User: How can a small helical protein cover a greasy patch of isoleucines and phenylalanine while accommodating the charged and polar groups around it? That is the problem posed by this site on an HTH-type transcriptional regulator Rgg C-terminal domain-containing protein from Lactobacillaceae.

The target sequence is MSIINLFSPMQSFYLTQQMLKNGSETIDVNWNHQADFLYIILSTALIMAFQGKIPELAQLIKQAGNSIHNEQYPYEKTELHFIKGLLNYLKGDRIVAKQSIKESIDVFQVLNSPKLVDLYNRRWQEFLNRQKIDNKKFR

The starting minibinder, 67 residues in three helices, is MKTLEELKKIADKASKKFKKNMKKAKTMEEEIEAIVEYALIMGDLYKQAGDDEYAKRLYNIVELLLN

A model of the two together, with the target as the first chain:
């Protein structure tokens, strides 16, 4: 019995694209899938951090780390490091958190990405501001 | 009953719309809406393709954002 005959047409198409990607060239179906999925995980993790949802944030950090096993994702690795800093801040490890934020922004500087430096500085300040507002609500 | 080619066209369109919506989003609520829309479309596509694990991961993201 051929194992390929047990798959749906979409699974067979997907497996064929995986084989072509591994054999010679990048195929946009699998490439878009992985890049978009990582983007979604990191974007959702940032949202969970802003909402203070610690268990959910930790889960997404683990998922992102498992998906970044390729040295072709330096920007996403840096973004993940930033998000780990936000988790540490929420857990009360504020010195460790600030160091992670600084390191991530320094990496964007080394990568000559001034728009990303500006963006992540703004995200850090916005995060701190939301923590101040949330603390006032609980008082 | 969609063909593979039809599913690919839907996926490409959803990806382009998602990237556009994320680029122009000004609030966290707009980002949530863009992510939820994309994740639901792609979750349904992967479920139709028989990739239940990828579909489940996308639906879980929707639950995290709407919960």
């Amino acid at each position: 019995m051929s194992i390929i005959n047990l798959f749906s047409p979409m699974q067979s198409f997907y497996l064929t694209q995986q084989m072509l990607k591994n054999g010679s060239e990048t195929i946009d179906v699998n490439w878009n899938h992985q890049a978009d999925f990582l983007y979604i995980i990191l974007s959702t993790a940032l949202i969970m951090a802003f909402q203070g949802k610690i268990p959910e944030l930790a889960q997404l950090i683990k998922q992102a780390g498992n998906s970044i096993h390729n040295e072709q994702y330096p920007y996403e690795k840096t973004e993940l490091h930033f998000i780990k800093g936000l988790l540490n801040y929420l857990k009360g490890d504020r010195i460790v958190a600030k160091q992670s934020i600084k390191e991530s922004i320094d990496v964007f500087q080394v990568l000559n990405s001034p728009k990303l430096v500006d963006l992540y500085n703004r995200r850090w300040q916005e995060f701190l501001n939301r923590q101040k507002i949330d603390n006032k609500k609980f008082r | 009953m969609k063909t593979l080619e039809e599913l690919k066209k839907i996926a490409d369109k959803a990806s382009k719309k998602f990237k556009k919506n994320m680029k122009k989003a000004k609030t966290m609520e707009e980002e949530i809406e863009a992510i939820v829309e994309y994740a639901l479309i792609m979750g349904d596509l992967y479920k139709q393709a028989g990739d239940d694990e990828y579909a489940k991961r996308l639906y879980n993201i929707v639950e995290l954002l709407l919960n």

Advisor: It needs to bury the nonpolar surface without stranding charges away from water or a partner. All structures and binding effects here, however plausible, are computed rather than measured. I mark the target's residues as such; all others are the binder's.

User: Call the best design so far the parent. What happens with E31Q and I61F?

Advisor: E31 in helix 2 grazes target I47, while I61 in helix 3 rests on target I40 and T44. The variant is far less likely to bind, by the model. No reliable pose emerges, so crowding by the phenyl ring is only a guess.

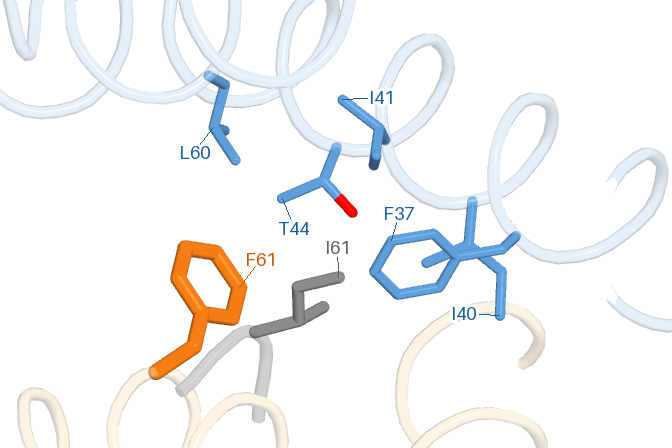
I61F overlaid on the parent's pose, with the old side chain gray, the new one orange and target residues, including F37, I40 and T44, blue. The close-ups each come from a single predicted structure, whose polar contacts are dashed; a bond that most other predictions lack is treated as absent in the text.

User: What about I35L with L58A?

Advisor: I35 in helix 2 meets target S43, and L58 in helix 3 lies against target F37. The pair is predicted to be strongly deleterious, and gives no dependable pose. Alanine may leave target F37 poorly covered, though neither swap is tested alone.

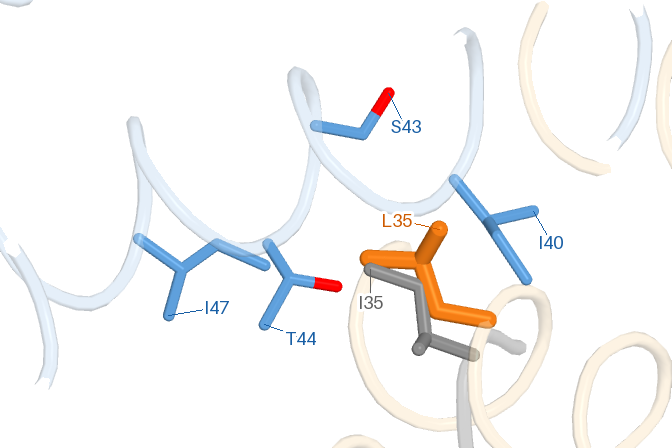
I35L beside target I40, S43, T44 and I47.

User: And S15R with L58Y?

Advisor: S15 in helix 1 hydrogen-bonds to target D36, and L58 touches target F37. This variant is more likely to bind, by the model, and becomes the parent. R15 forms a salt bridge with target D36, while Y58 stays against target F37. The binder shifts, bringing I35 onto target I40 and taking Y38 off target D36. Charge pairing and aromatic packing could both contribute.

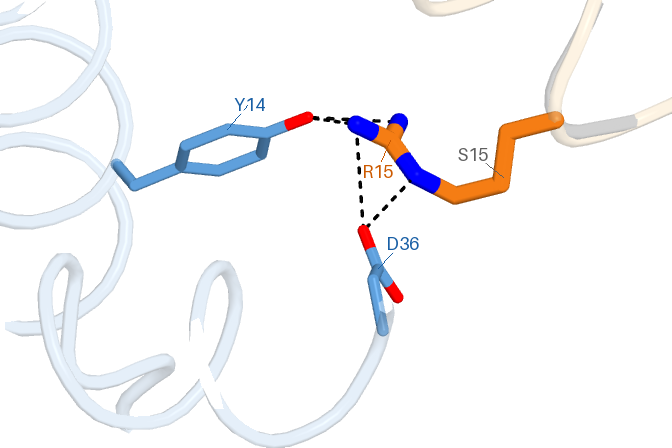
S15R near target Y14 and D36, with the old binder overlaid on the new pose.

User: How do L4Y and L65Y fare?

Advisor: L4 in helix 1 has no lasting contact in this parent; L65 in helix 3 sits on target T44 and I47. The swaps are predicted to be deleterious. Y65 hydrogen-bonds to target T44 and reaches target M48, but I35 leaves target S43 and I61 leaves target T44. The larger ring may gain its contacts at its neighbors' expense.

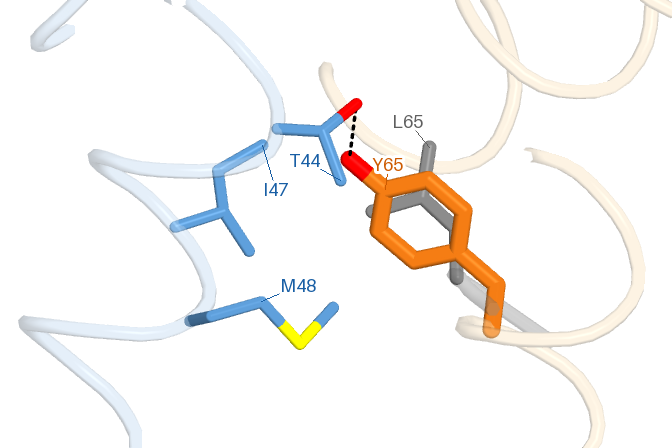
L65Y beside target T44, I47 and M48.

User: What do A49N and I61S do?

Advisor: A49 in helix 2 has no steady partner, whereas I61 nestles among target F37, I40 and T44. By the model, binding is much less likely. N49 remains unengaged, and S61 keeps only target T44, now with a hydrogen bond. That bond probably cannot repay the lost hydrophobic burial.

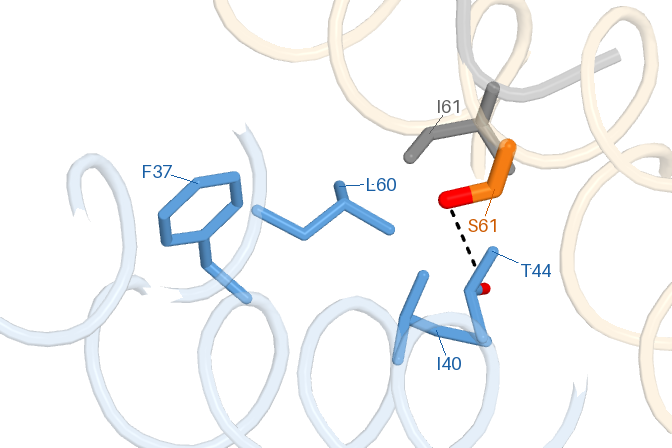
I61S among target F37, I40, T44 and L60.

User: Suppose the swaps are E31Y and Y38L.

Advisor: E31 brushes target I47 and R123, and Y38, also in helix 2, leans on target I40. Together the changes are predicted to be strongly deleterious. Y31 finds target F7 and L38 retains target I40, but F18 and I35 both lose that isoleucine. The new ring may draw the binder into a poorer position.

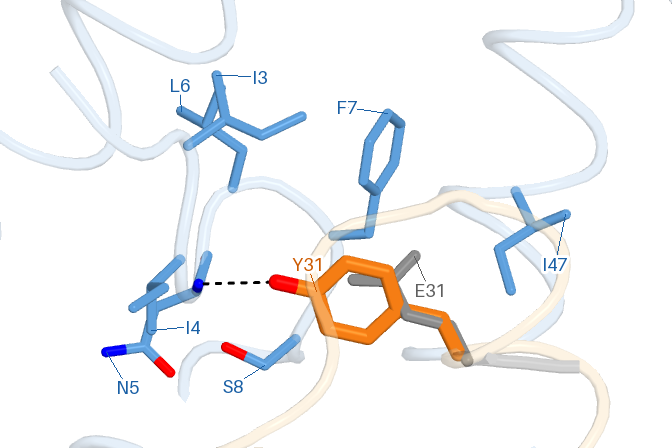
E31Y near target I3 through S8 and I47, with the old binder overlaid on the new pose.

User: What about R15Y and R57Y?

Advisor: R15 holds the salt bridge to target D36, and R57 in helix 3 lies along target F37. The variant is far less likely to bind, by the model. Both tyrosines keep those partners, but Y15 offers a neutral hydrogen bond in place of the salt bridge. Losing the charge pair is a plausible cost, although R57Y may share the blame.

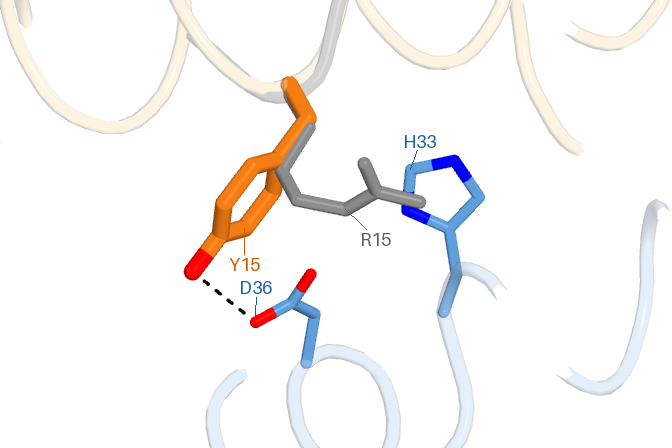
R15Y near target H33 and D36, with the old binder overlaid on the new pose.

User: And D12E, A49E, Y54R and L65F together?

Advisor: D12 in helix 1 skims target Y14, A49 is unengaged, Y54 in helix 3 skims target H33, and L65 covers target T44 and I47. The set is predicted to be highly deleterious. Neither glutamate finds a stable partner, R54 settles against target H33, and F65 adds target M48 as the binder moves. These contacts do not explain so large a setback.

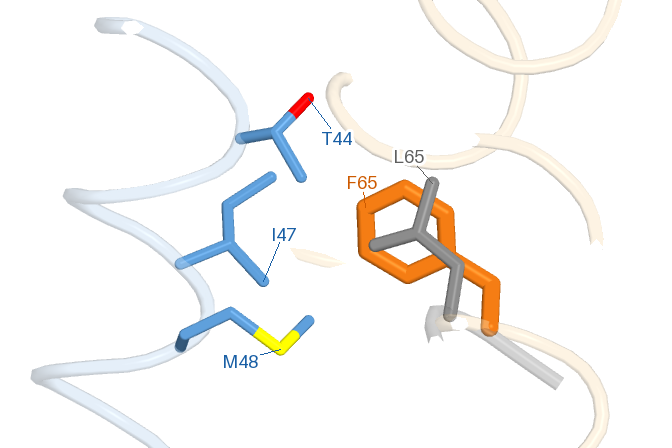
L65F beside target T44, I47 and M48.

User: How about I35W with Y58F?

Advisor: I35 fits against target I40 and S43, and Y58 against target F37. Binding becomes far less likely, by the model, and no trustworthy pose remains. Tryptophan may be too bulky for this spot, but removing the Y58 hydroxyl could also matter.

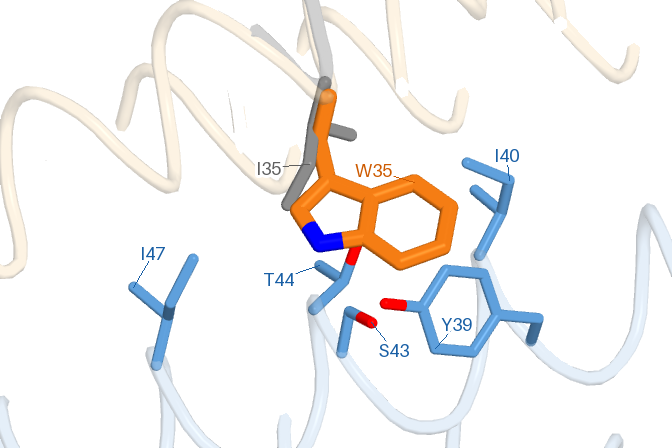
I35W overlaid on the parent's pose, near target Y39, I40, S43 and I47.

User: What comes of I32V and L65F?

Advisor: I32 in helix 2 touches target I47, and L65 touches target T44 and I47. This pair is predicted to be deleterious. V32 keeps its partner, while F65 again extends to target M48 in a shifted pose. A ring here may disturb how the helices sit, though valine's smaller size is another candidate.

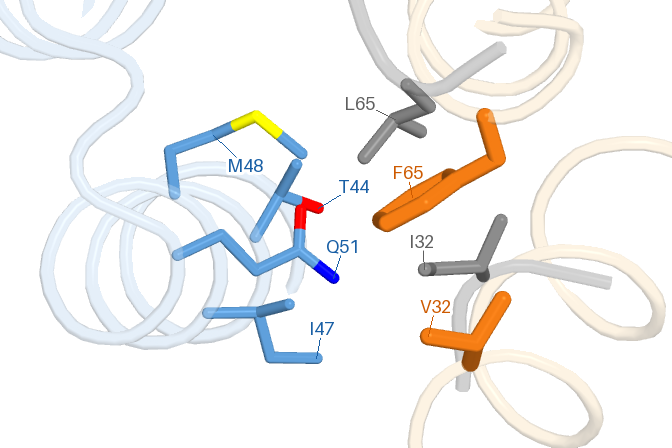
L65F and I32V around target T44, I47, M48 and Q51.

User: And L7K with L65I?

Advisor: L7 in helix 1 makes no persistent contact; L65 spans target T44 and I47. By the model, the variant is less likely to bind. K7 reaches target V29, and I65 holds only target T44. Isoleucine branches closer to the backbone than leucine, so shape may matter here as well as hydrophobicity.

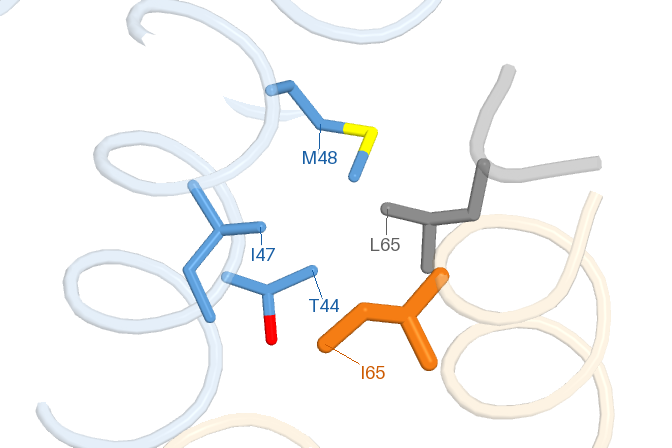
L65I beside target T44, I47 and M48.

User: What about L7A, Y38N, Y46M and N67E?

Advisor: L7 is unengaged, Y38 rests on target I40, Y46 in helix 2 hydrogen-bonds to target H33, and the terminal N67 grazes target K53. The combination is predicted to be deleterious. A7 meets target M10, N38 stays on target I40, and M46 touches target H33 without the hydrogen bond. E67 pairs with target K53 but also approaches target E56, so repulsion may offset that gain. I35 also slips off target I40.

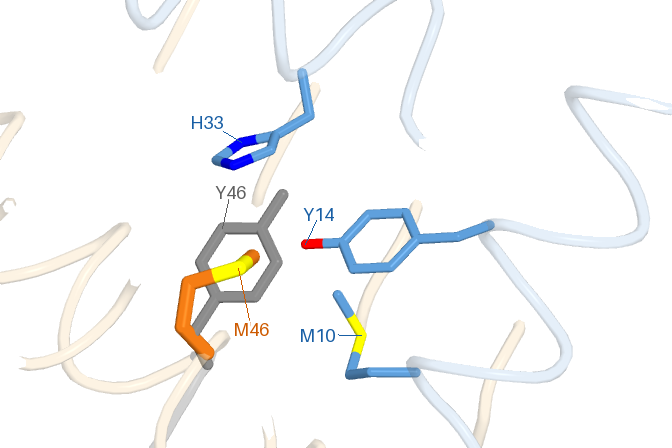
Y46M near target M10, Y14 and H33, with the old binder overlaid on the new pose.

User: What happens with L4I, K8F, E31D and L65A?

Advisor: L4 has no regular partner, K8 in helix 1 lies against target F13 and Y14, E31 brushes target I47 and R123, and L65 covers target T44 and I47. The variant is far less likely to bind, by the model, and its pose is too uncertain to interpret. Alanine may leave target I47 exposed, but any of the four swaps could contribute.

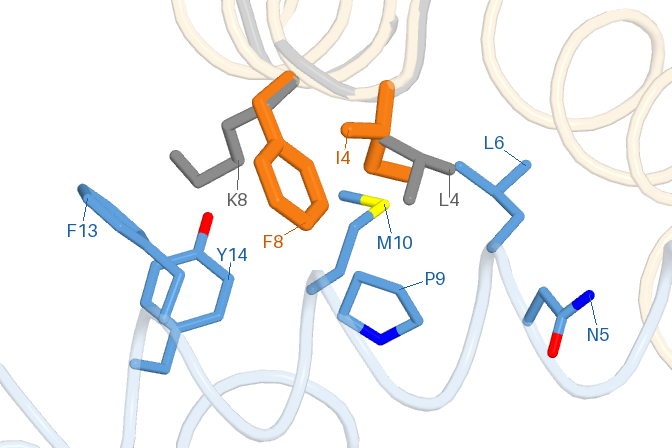
K8F and L4I overlaid on the parent's pose, near target L6, M10, F13 and Y14.

User: How do I35L and R57E fare?

Advisor: I35 contacts target I40 and S43, and R57 contacts target F37. These swaps are predicted to be beneficial, and both join the parent. L35 and E57 keep the same partners, but a shift restores the hydrogen bond from Y38 to target D36 and brings M42 and Y46 onto target L6. The gain may come from this reseating. It also suggests that L58A was the main liability when paired with I35L, though the background differs.

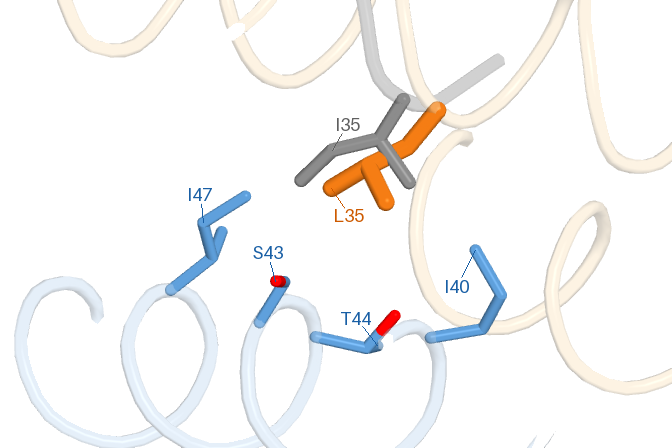
I35L beside target I40, S43, T44 and I47.

User: And M28E with L64I?

Advisor: M28 in helix 2 rests on target I47 and Q51, and L64 in helix 3 on target E56 and L60. The pair is predicted to be deleterious. E28 adds a hydrogen bond to target Q51 and a salt bridge with target R130, and I64 adds target M48. However, I61 leaves target F37 and L65 leaves target I47, losses that may outweigh the new contacts.

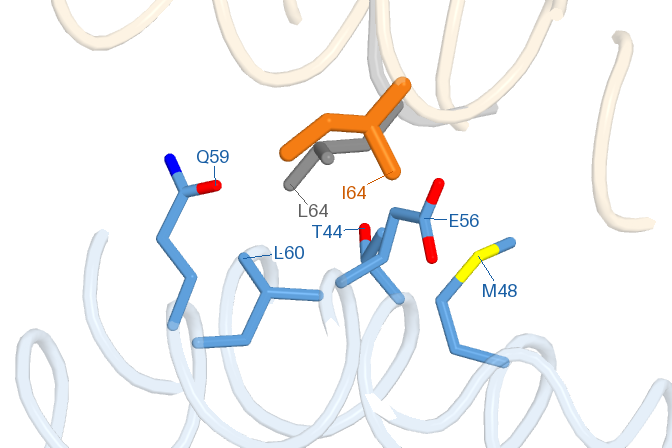
L64I among target M48, E56, Q59 and L60.

User: What do A11L, E31L, L45I and I61L do?

Advisor: A11 in helix 1 and L45 in helix 2 graze target L6, E31 grazes target I47, and I61 sits among target F37, I40 and T44. By the model, binding is much less likely. L11 only skims target D36, L31 finds target F7, I45 is unengaged, and L61 trades target T44 for I41. F18 and L35 both lose target I40, so the binder may be poorly seated, much as in the E31Y variant.

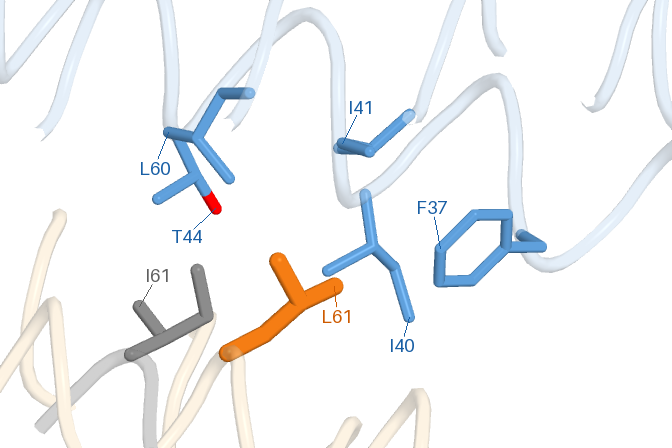
I61L among target F37, I40, I41 and T44.

User: How about Y58L and L65F?

Advisor: Y58 now touches target H33 and F37 and hydrogen-bonds to target D36; L65 still spans target T44 and I47. The swaps are predicted to be strongly deleterious. L58 contacts target F37 and I40 but gives up target H33 and D36, while F65 again reaches target M48. Losing the tyrosine and adding bulk at 65 may both cost something.

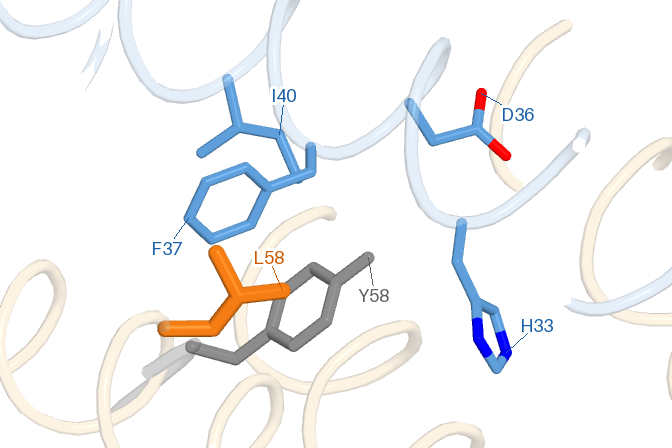
Y58L near target H33, D36, F37 and I40.

User: And M28E, Y46R, Y54F and L64I together?

Advisor: M28 lies on target I47 and Q51, and L64 on target E56 and L60. Y46 touches target L6 and hydrogen-bonds to target H33, while Y54 meets target S2 and H33. This variant is more likely to bind, by the model, and becomes the parent. E28 again bonds to target Q51 and R130, and I64 adds target M48. R46 lies against target W31 and H33, and F54 keeps target H33. The binder shifts so that L7 and K8 reach target W31 and K8 pairs with target D28, although F18 and L35 lose target I40 and Y38 loses its bond to target D36. Since M28E with L64I is unfavorable on the same parent, Y46R, Y54F or both appear to tip the balance, perhaps by engaging the target's W31 loop.

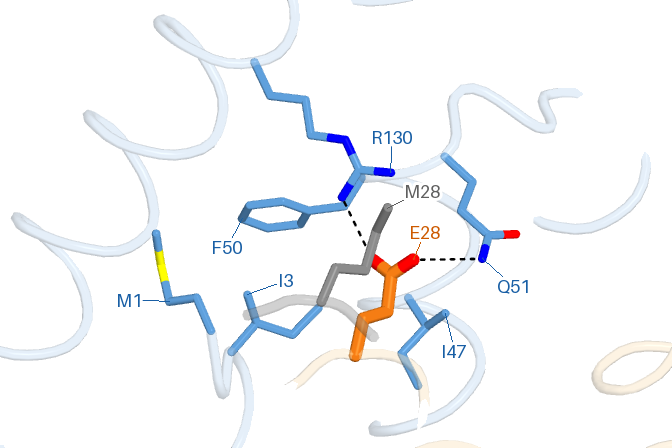
M28E near target I47, F50, Q51 and R130.

User: Which design is best overall?

Advisor: It is this last variant, carrying S15R, M28E, I35L, Y46R, Y54F, R57E, L58Y and L64I. By the model, it is far more likely to bind than the starting design, and its interface is confidently predicted.

Its sequence is MKTLEELKKIADKARKKFKKNMKKAKTEEEEIEALVEYALIMGDLRKQAGDDEFAKEYYNIVEILLN

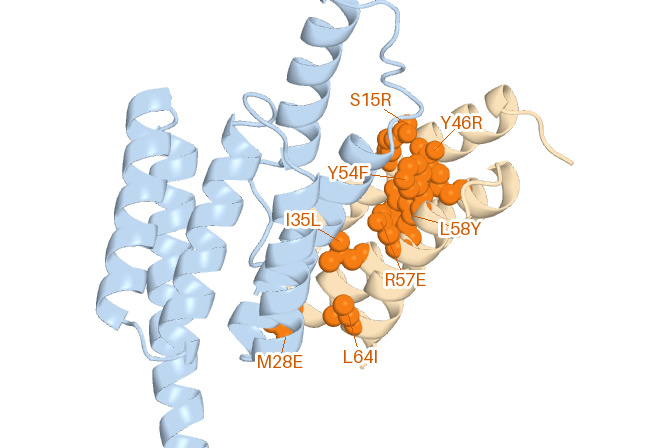
The final complex, with the target pale blue, the binder pale orange and side chains that differ from the start as orange spheres.

User: So what does this target want from a binder?

Advisor: The predictions favor medium aliphatic side chains along the target helix from F37 to I47: isoleucine at 32 and 61, and leucine at 35 and 65. They favor tyrosines at 38 and 58, over target I40 and F37. Around that core, they favor arginine at 15 for target D36, and arginine at 46 with phenylalanine at 54 near target W31 and H33. Glutamates at 28, 31 and 57 supply polar contacts to target R130, S2 and H33, respectively.

Because the swaps come in groups, each preference is an inference. With that caution, the predictions favor keeping I61 and E31, and avoiding rings at 35 or 65, alanine at 58 or 65, and loss of the charge at 15.